The target is a cold-shock protein from Actinomycetota, from a family known for binding single-stranded nucleic acids.

Target sequence: MESGVVKWFNPEKGFGFIERESGGDVFVHFSDIKADGYRTLNEGEAVQFDVVEGDRGPKATNVTRQV

Starting nanobody (VHH): QVQLVESGGGLVQAGDSLRLSCAASGRTSGIGATGWFRQALGKEREFVAVIFLRSGRTYYTDSVKGRFTISRDNAKNTVYLQMNSLKPEDTAVYYCARFEIATNYILTGDEFYDYWGQGTQVTVSS

A model of the two together, with the target as the first chain:
């Protein structure tokens, strides 16, 4: 489990990027956001997530907002 | 708003070279990525290459590695695709596309790109 800050998210396209505390960014698809409400993210939100390696780079899973 | 214009396409013989240009104008961030895609008659549009405008990092689809080189001239807001050792299989309309957010993620899907050029035809005869 890692922490980071939402770098950018496009709710119309359903994807974005999170800046990892460890450095670099990670791709997020809206379907990997754990919903207790909206499956969107806002720039600057603190989040927690797991990372899986894909062939195009790291992807975030189990993404939750930190309140 | 970003506008993209491709140029440099044409009819050439197998083994020839061509250089495509993608000129960007308008309100560009200058920090995202420019990709090249191509679409042959009757086929789906496919990824060719991408350059990340800030770092200069590049990525290519396997079928063009060693033959094509993507490069940038940030002062001219222009990205180039140098295509060497052209084959009939490279015949297609070539499109450039732009994504305005900086990332290290390899942007091979056309769904990532917000701005597209009109395309330029490349025809390689045997």
């Amino acid at each position: 489990m890692e922490s980071g800050v939402v770098k950018w998210f496009n709710p119309e396209k359903g994807f974005g990027f999170i800046e990892r505390e460890s450095g670099g960014d990670v791709f997020v698809h809206f379907s990997d956001i754990k919903a207790d409400g909206y499956r969107t993210l806002n720039e600057g939100e603190a989040v927690q997530f797991d990372v899986v390696e894909g062939d195009r780079g790291p992807k975030a899973t189990n993404v939750t907002r930190q309140v | 708003q970003v506008q993209l214009v491709e140029s440099g396409g044409g009819l050439v013989q197998a083994g020839d070279s061509l250089r495509l240009s993608c000129a960007a104008s308008g309100r560009t961030s200058g920090i995202g990525a420019t990709g090249w895609f191509r679409q042959a008659l009757g086929k789906e549009r496919e990824f060719v290459a991408v350059i990340f405008l800030r770092s200069g990092r590049t990525y290519y689809t396997d079928s063009v590695k060693g033959r094509f080189t993507i490069s940038r001239d940030n002062a001219k807001n222009t990205v180039y695709l140098q295509m060497n050792s052209l084959k009939p299989e490279d015949t297609a309309v070539y499109y450039c596309a732009r994504f305005e957010i900086a990332t290290n993620y390899i942007l091979t899907g056309d769904e990532f790109y917000d701005y597209w050029g009109q395309g330029t035809q490349v025809t390689v005869s045997s």

The site comprised target strand residues Trp8, Phe15, Phe17, Asp25, Phe27, His29, Pro58 and Lys59, plus loop residues Lys13, Asp55, Arg56 and Gly57: an aromatic patch with charged neighbours. The nanobody, the initial lead, met it through CDR3. Numbering is sequential along each chain, without an antibody scheme. All structures and binding effects here came from computation rather than experiment.

## Design 1: I106F/F112L/Y113R/D114E

Binder Ile106 held target Arg56, Phe112 rested on Phe15 and Phe27, Tyr113 grazed Lys13, and Asp114 formed a salt bridge with that lysine. Upon substitution, the complex was predicted to form far less readily. No reliable pose emerged, leaving the individual effects unresolved.

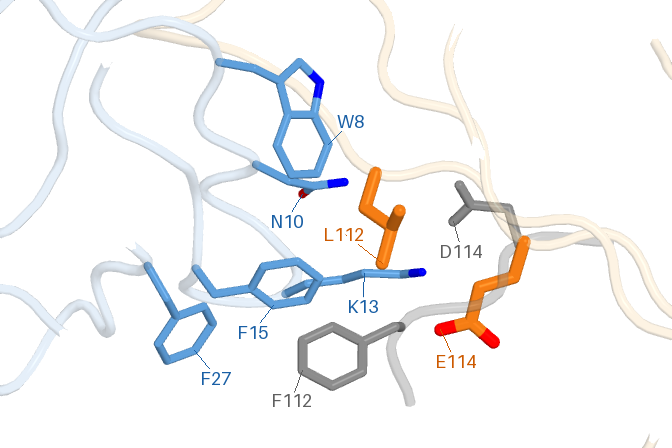
F112L and D114E overlaid on the earlier pose near target Lys13, Phe15 and Phe27, with old side chains gray, new ones orange and target residues blue. Only one of the repeated predictions is pictured each time, with dashes for its possible hydrogen bonds; the text follows the consensus of the predictions, so the two can differ.

## Design 2: I106F/L107F/T108S/D114T

Besides Ile106 and Asp114, this replaced binder Leu107, which brushed target Phe17, and Thr108, which hydrogen-bonded to Arg56. The variant was computed to be strongly affinity-lowering. Its placement was uncertain; threonine cannot form Asp114's salt bridge, but that loss was not tested alone.

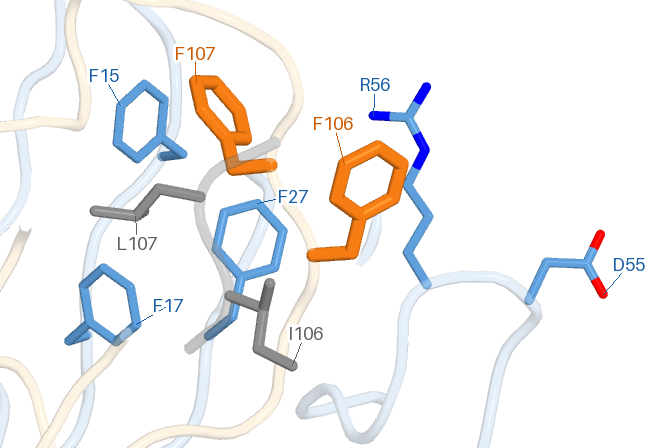
I106F and L107F near target Phe17, Phe27 and Arg56.

## Design 3: Y105R

Binder Tyr105 lay against target Phe17, Phe27, Arg56, Gly57 and Lys59. Predicted binding by Y105R trailed the current lead by a wide margin, with no dependable pose. Arginine presumably sacrificed ring packing while bringing positive charge close to Arg56 and Lys59.

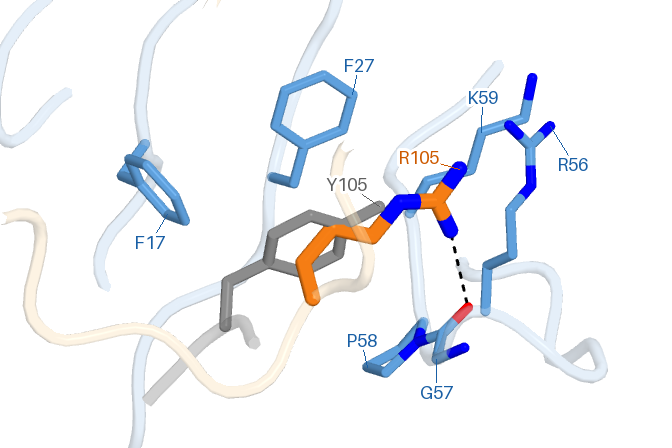
Y105R among target Phe17, Phe27, Arg56 and Lys59.

## Design 4: F112L

Binder Phe112 spanned target Phe15 and Phe27. F112L alone was expected to lower affinity. Leucine kept Phe15 but lost Phe27, and the hydrogen bond to target Arg56 passed from binder Thr108 to Tyr105. A smaller, branched side chain probably covers these rings less well than another aromatic does.

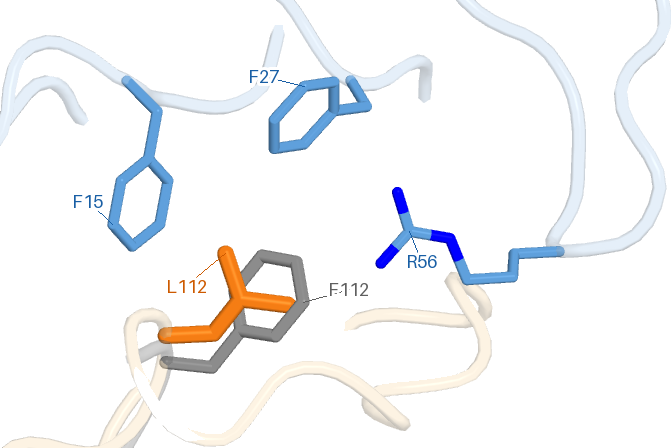
F112L with target Phe15, Phe27 and Arg56.

## Design 5: T103W

Binder Thr103 touched target Phe17 and hydrogen-bonded to Asp25. Modeling suggested that, upon T103W, the binder lost much of its affinity. No trustworthy pose was found, perhaps because the indole was too bulky for this spot.

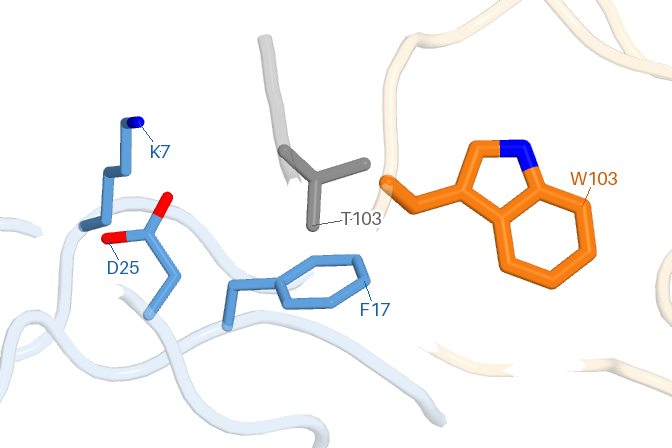
T103W near target Lys7, Phe17 and Asp25.

## Design 6: T103M

The same threonine, between target Phe17 and Asp25, became methionine. With T103M in place, predicted binding was weaker than for the current lead.

Methionine kept Phe17 but not the Asp25 bond, and the pose shifted. Binder Tyr59 reached target Asp55 and Arg56, while binder Phe99 left Trp8 and Phe17, and Ala102 lost its backbone bond to Lys7. Together with tryptophan, this suggested limited room at 103.

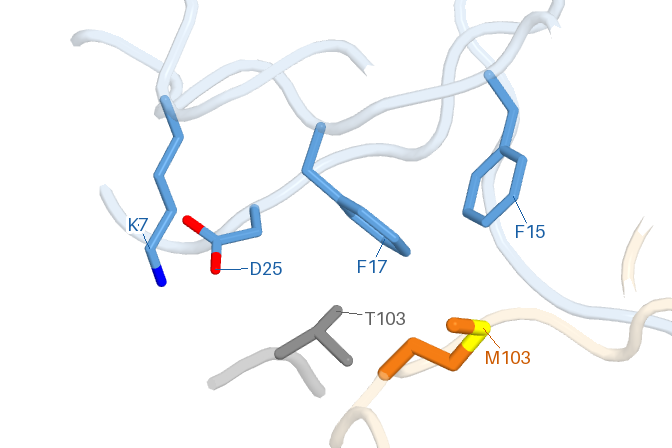
T103M near target Lys7, Phe17 and Asp25.

## Design 7: L107G

Binder Leu107 made only glancing contact with target Phe17. Upon L107G, the modelled complex formed far less readily and had no well-defined pose. So light a contact hardly explains this; leucine may support the shape of CDR3, which flexible glycine would loosen.

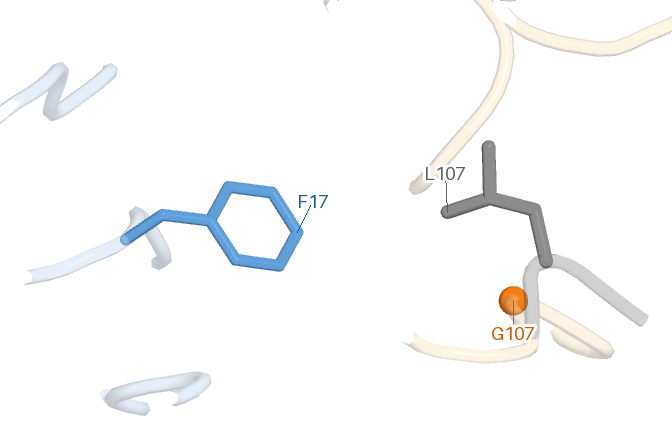
L107G beside target Phe17.

## Design 8: F99V/L107I/Y113N/D114T

Binder Phe99 leaned on target Trp8 and Phe17, Leu107 skimmed Phe17, and Tyr113 and Asp114 adjoined Lys13. The variant was predicted to be sharply affinity-lowering. It could not be placed reliably. Aromatic surface and a negative charge were removed together, so the cause stayed open.

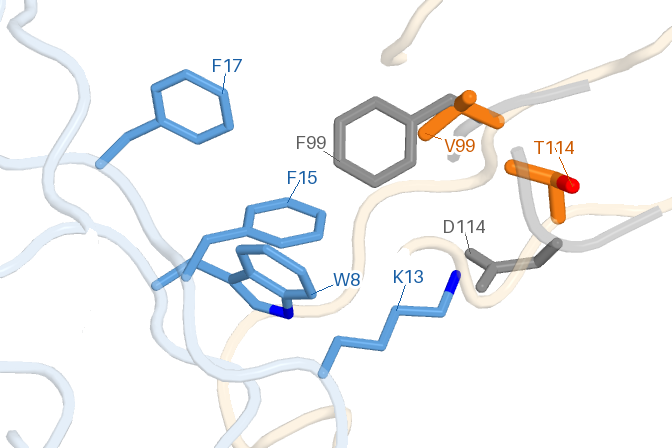
F99V and D114T overlaid on the earlier pose near target Trp8, Lys13 and Phe17.

## Design 9: F99T/I106V/T108Y/Y113F

These substitutions replaced binder Phe99 on the aromatic patch, Ile106 and Thr108 on target Arg56, and Tyr113 near Lys13. Computed binding fell far short of the current lead's. Without a credible pose, the loss could not be traced to any one substitution.

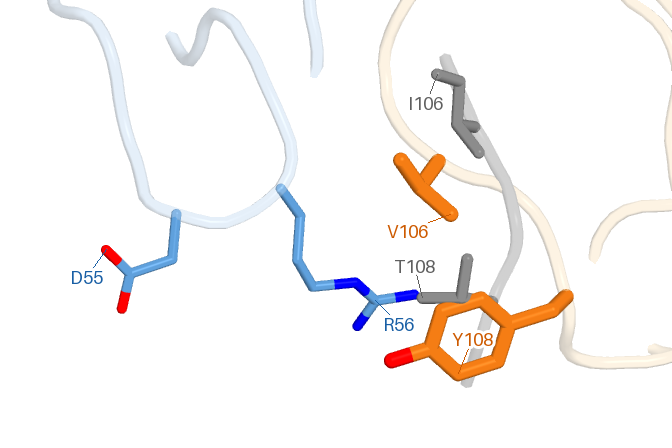
I106V and T108Y near target Asp55 and Arg56.

## Design 10: A33G/A102D/N104T/I106V

Binder Ala33, in CDR1, had no steady target contact. The backbones of Ala102, Asn104 and Ile106 bonded to target Lys7, Asp25 and Arg56, respectively. The combination was expected to lower affinity.

Gly33 and Asp102 made no lasting contact, and Thr104 only grazed Arg56, although Val106 preserved isoleucine's interactions. Binder Ile101 gained Phe17 and Tyr105 gained Pro58, while Phe99 left Trp8 and Phe17. The lost packing and backbone bonds may have outweighed those gains.

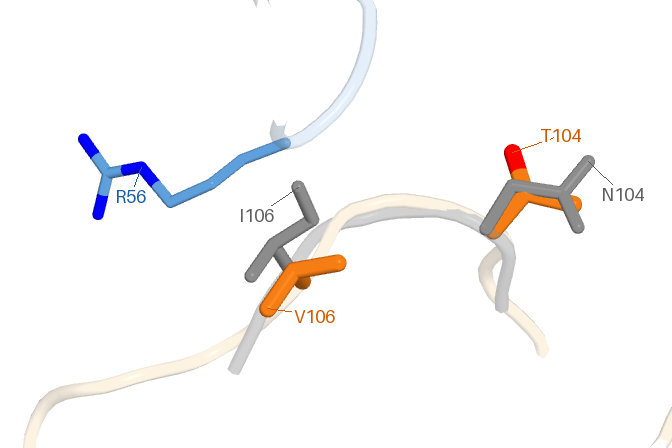
I106V and N104T near target Arg56, with the old binder overlaid on the new pose.

## Design 11: I106Q/T108Q/E111Q/Y113W

Binder Ile106 and Thr108 engaged target Arg56, while Glu111 bonded to Lys13 through its backbone and Tyr113 brushed that lysine. Modeling suggested a large loss of affinity and gave no dependable pose. Longer polar side chains may suit the Arg56 contact poorly, but none was tested separately.

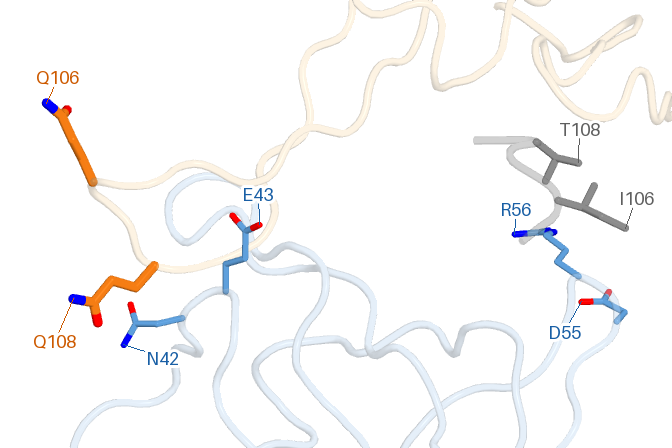
I106Q and T108Q overlaid on the earlier pose near target Asp55 and Arg56.

## Design 12: R57K/T103S/N104G/I106V

Binder Arg57, in CDR2, had no steady contact, whereas Thr103 and Asn104 bonded to target Asp25 and Ile106 to Arg56. With these substitutions in place, predicted binding was much weaker than for the current lead. The pose was unresolved; glycine at 104 could have loosened the loop, though it was not isolated.

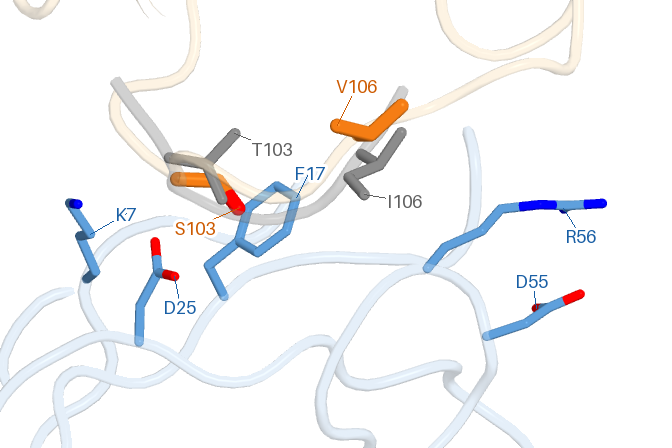
T103S and I106V overlaid on the earlier pose near target Phe17, Asp25 and Arg56.

## Design 13: I101G/Y105W/T108V/F112L

Binder Ile101 rested on target Trp8, Tyr105 between Phe17, Phe27 and the Arg56 loop, Thr108 on Arg56, and Phe112 on Phe15 and Phe27. The complex was predicted to form far less readily.

Trp105 added Asp25 and Pro58 but lost Lys59, Leu112 kept both rings, and binder Glu111 gained a salt bridge to Arg56. However, Gly101 scarcely reached Trp8, and positions 106 and 108 both lost their hydrogen bonds to Arg56. The new contacts apparently could not compensate.

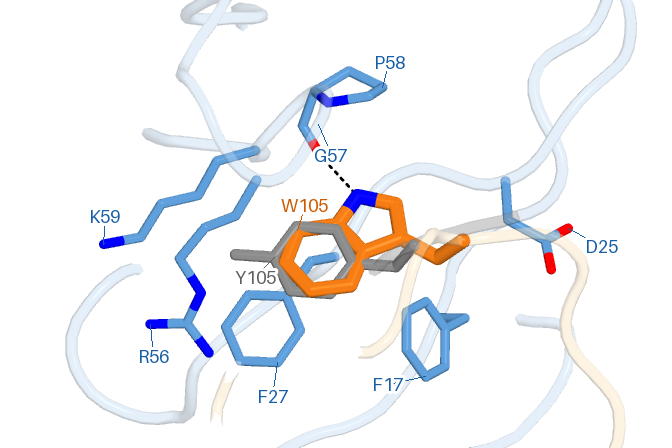
Y105W among target Phe17, Asp25, Phe27, Arg56 and Pro58.

## Design 14: Y113R

Binder Tyr113 only skimmed target Lys13. On its own, Y113R was computed to be strongly affinity-lowering, with no reliable pose. It may therefore have contributed to the result of design 1, although such a faint original contact offered little explanation.

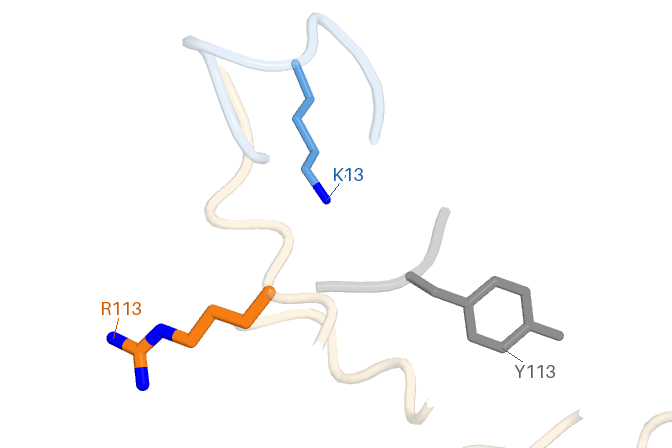
Y113R overlaid on the earlier pose near target Lys13.

## Design 15: Y113K

The same tyrosine beside target Lys13 became lysine. Predicted binding lagged far behind the current lead's, and the placement was again uncertain. Either positive residue might be repelled by Lys13, or the tyrosine might brace CDR3 internally.

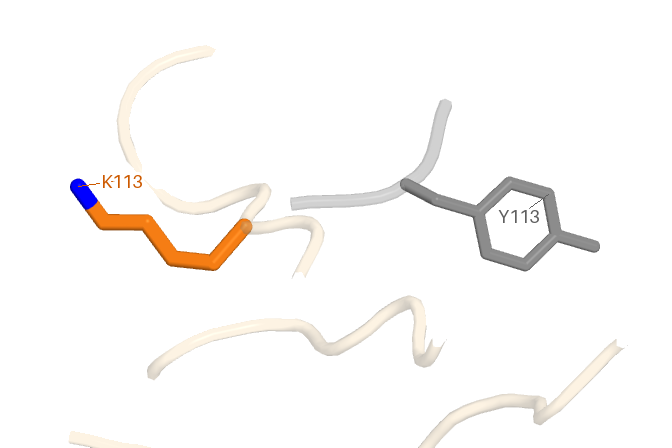
Y113K overlaid on the earlier pose, with no target residue close enough to draw.

## Design 16: I101R/T103S/Y105F/F112Y

Binder Ile101 touched target Trp8, Thr103 met Phe17 and Asp25, Tyr105 lay between the aromatic patch and the Arg56 loop, and Phe112 covered Phe15 and Phe27. Together, the substitutions were expected to raise affinity, and this design became the current lead.

Arg101 stayed on Trp8, and Ser103 kept Phe17 without the Asp25 bond. Phe105 added Pro58, and Tyr112 added His29. Binder Tyr59 engaged Asp55 and Arg56, and Asn104 bonded to the Asp25 backbone. The Phe99–Phe17 contact, the Ala102–Lys7 bond and Thr108's packing against Arg56 disappeared. Keeping 103 small and both rings aromatic plausibly helped, but no substitution could be credited individually.

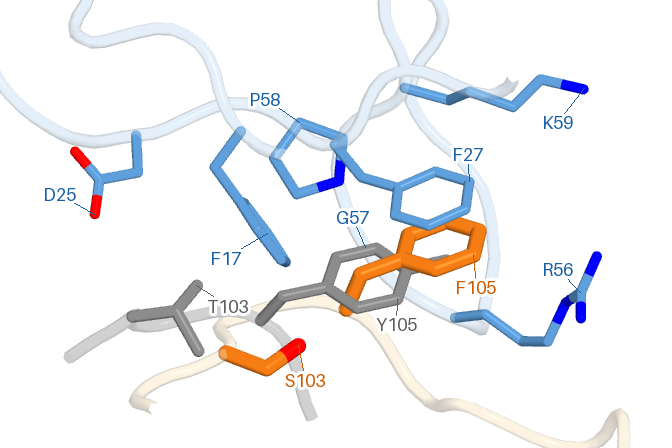
Y105F and T103S near target Phe17, Asp25, Phe27 and Pro58.

## Design 17: R101F

In the new lead, binder Arg101 lay against target Trp8. Modeling suggested that, upon R101F, the binder gained affinity, so the substitution was kept. Phenylalanine reached Trp8, Phe15 and Phe17, while binder Phe99 left Trp8 and Phe15, and Phe105 left Phe17. One well-placed ring seemingly covered the aromatic patch better than the previous arrangement.

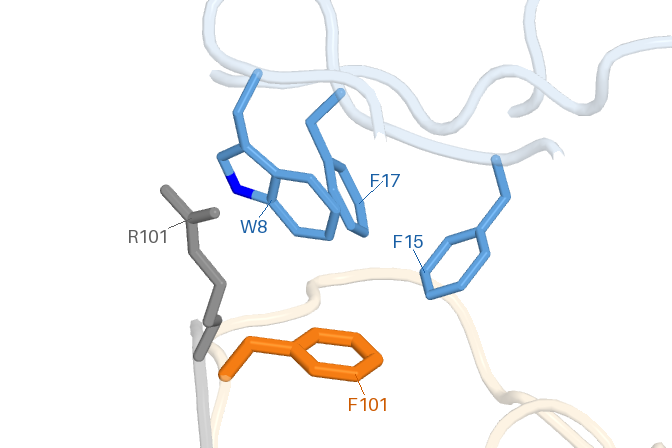
R101F against target Trp8, Phe15 and Phe17.

## What this target wants

The best design was design 17, carrying I101F/T103S/Y105F/F112Y relative to the start. It was predicted to bind far better than the starting nanobody, with a confidently modelled interface.

Final sequence: QVQLVESGGGLVQAGDSLRLSCAASGRTSGIGATGWFRQALGKEREFVAVIFLRSGRTYYTDSVKGRFTISRDNAKNTVYLQMNSLKPEDTAVYYCARFEFASNFILTGDEYYDYWGQGTQVTVSS

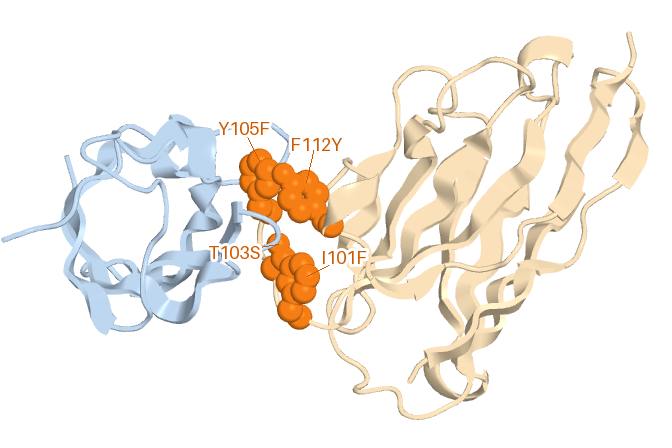
The final complex, with the target pale blue, the binder pale orange and side chains differing from the start as orange spheres.

The predictions favored aromatic binder residues over the target's exposed rings: Phe101 on Trp8, Phe15 and Phe17, Phe105 between Phe27 and the Arg56–Lys59 stretch, and Tyr112 on Phe15 and Phe27. Of these substitutions, only phenylalanine at 101 was tested alone. Position 103 appeared to need a small side chain, serine or threonine, against Phe17.

Around that core, the best model kept polar anchors: binder Asn104 to the Asp25 backbone, Tyr59 to Asp55, Thr108 and the Ile106 backbone to Arg56, and Asp114 to Lys13. Binder Leu107 ended up against Phe27.

The predictions disfavored bulk at 103, arginine at 105, glycine at 107, leucine at 112 and positive charge at 113. Leu107 and Tyr113 also suggested caution with residues that initially seem to contribute little contact.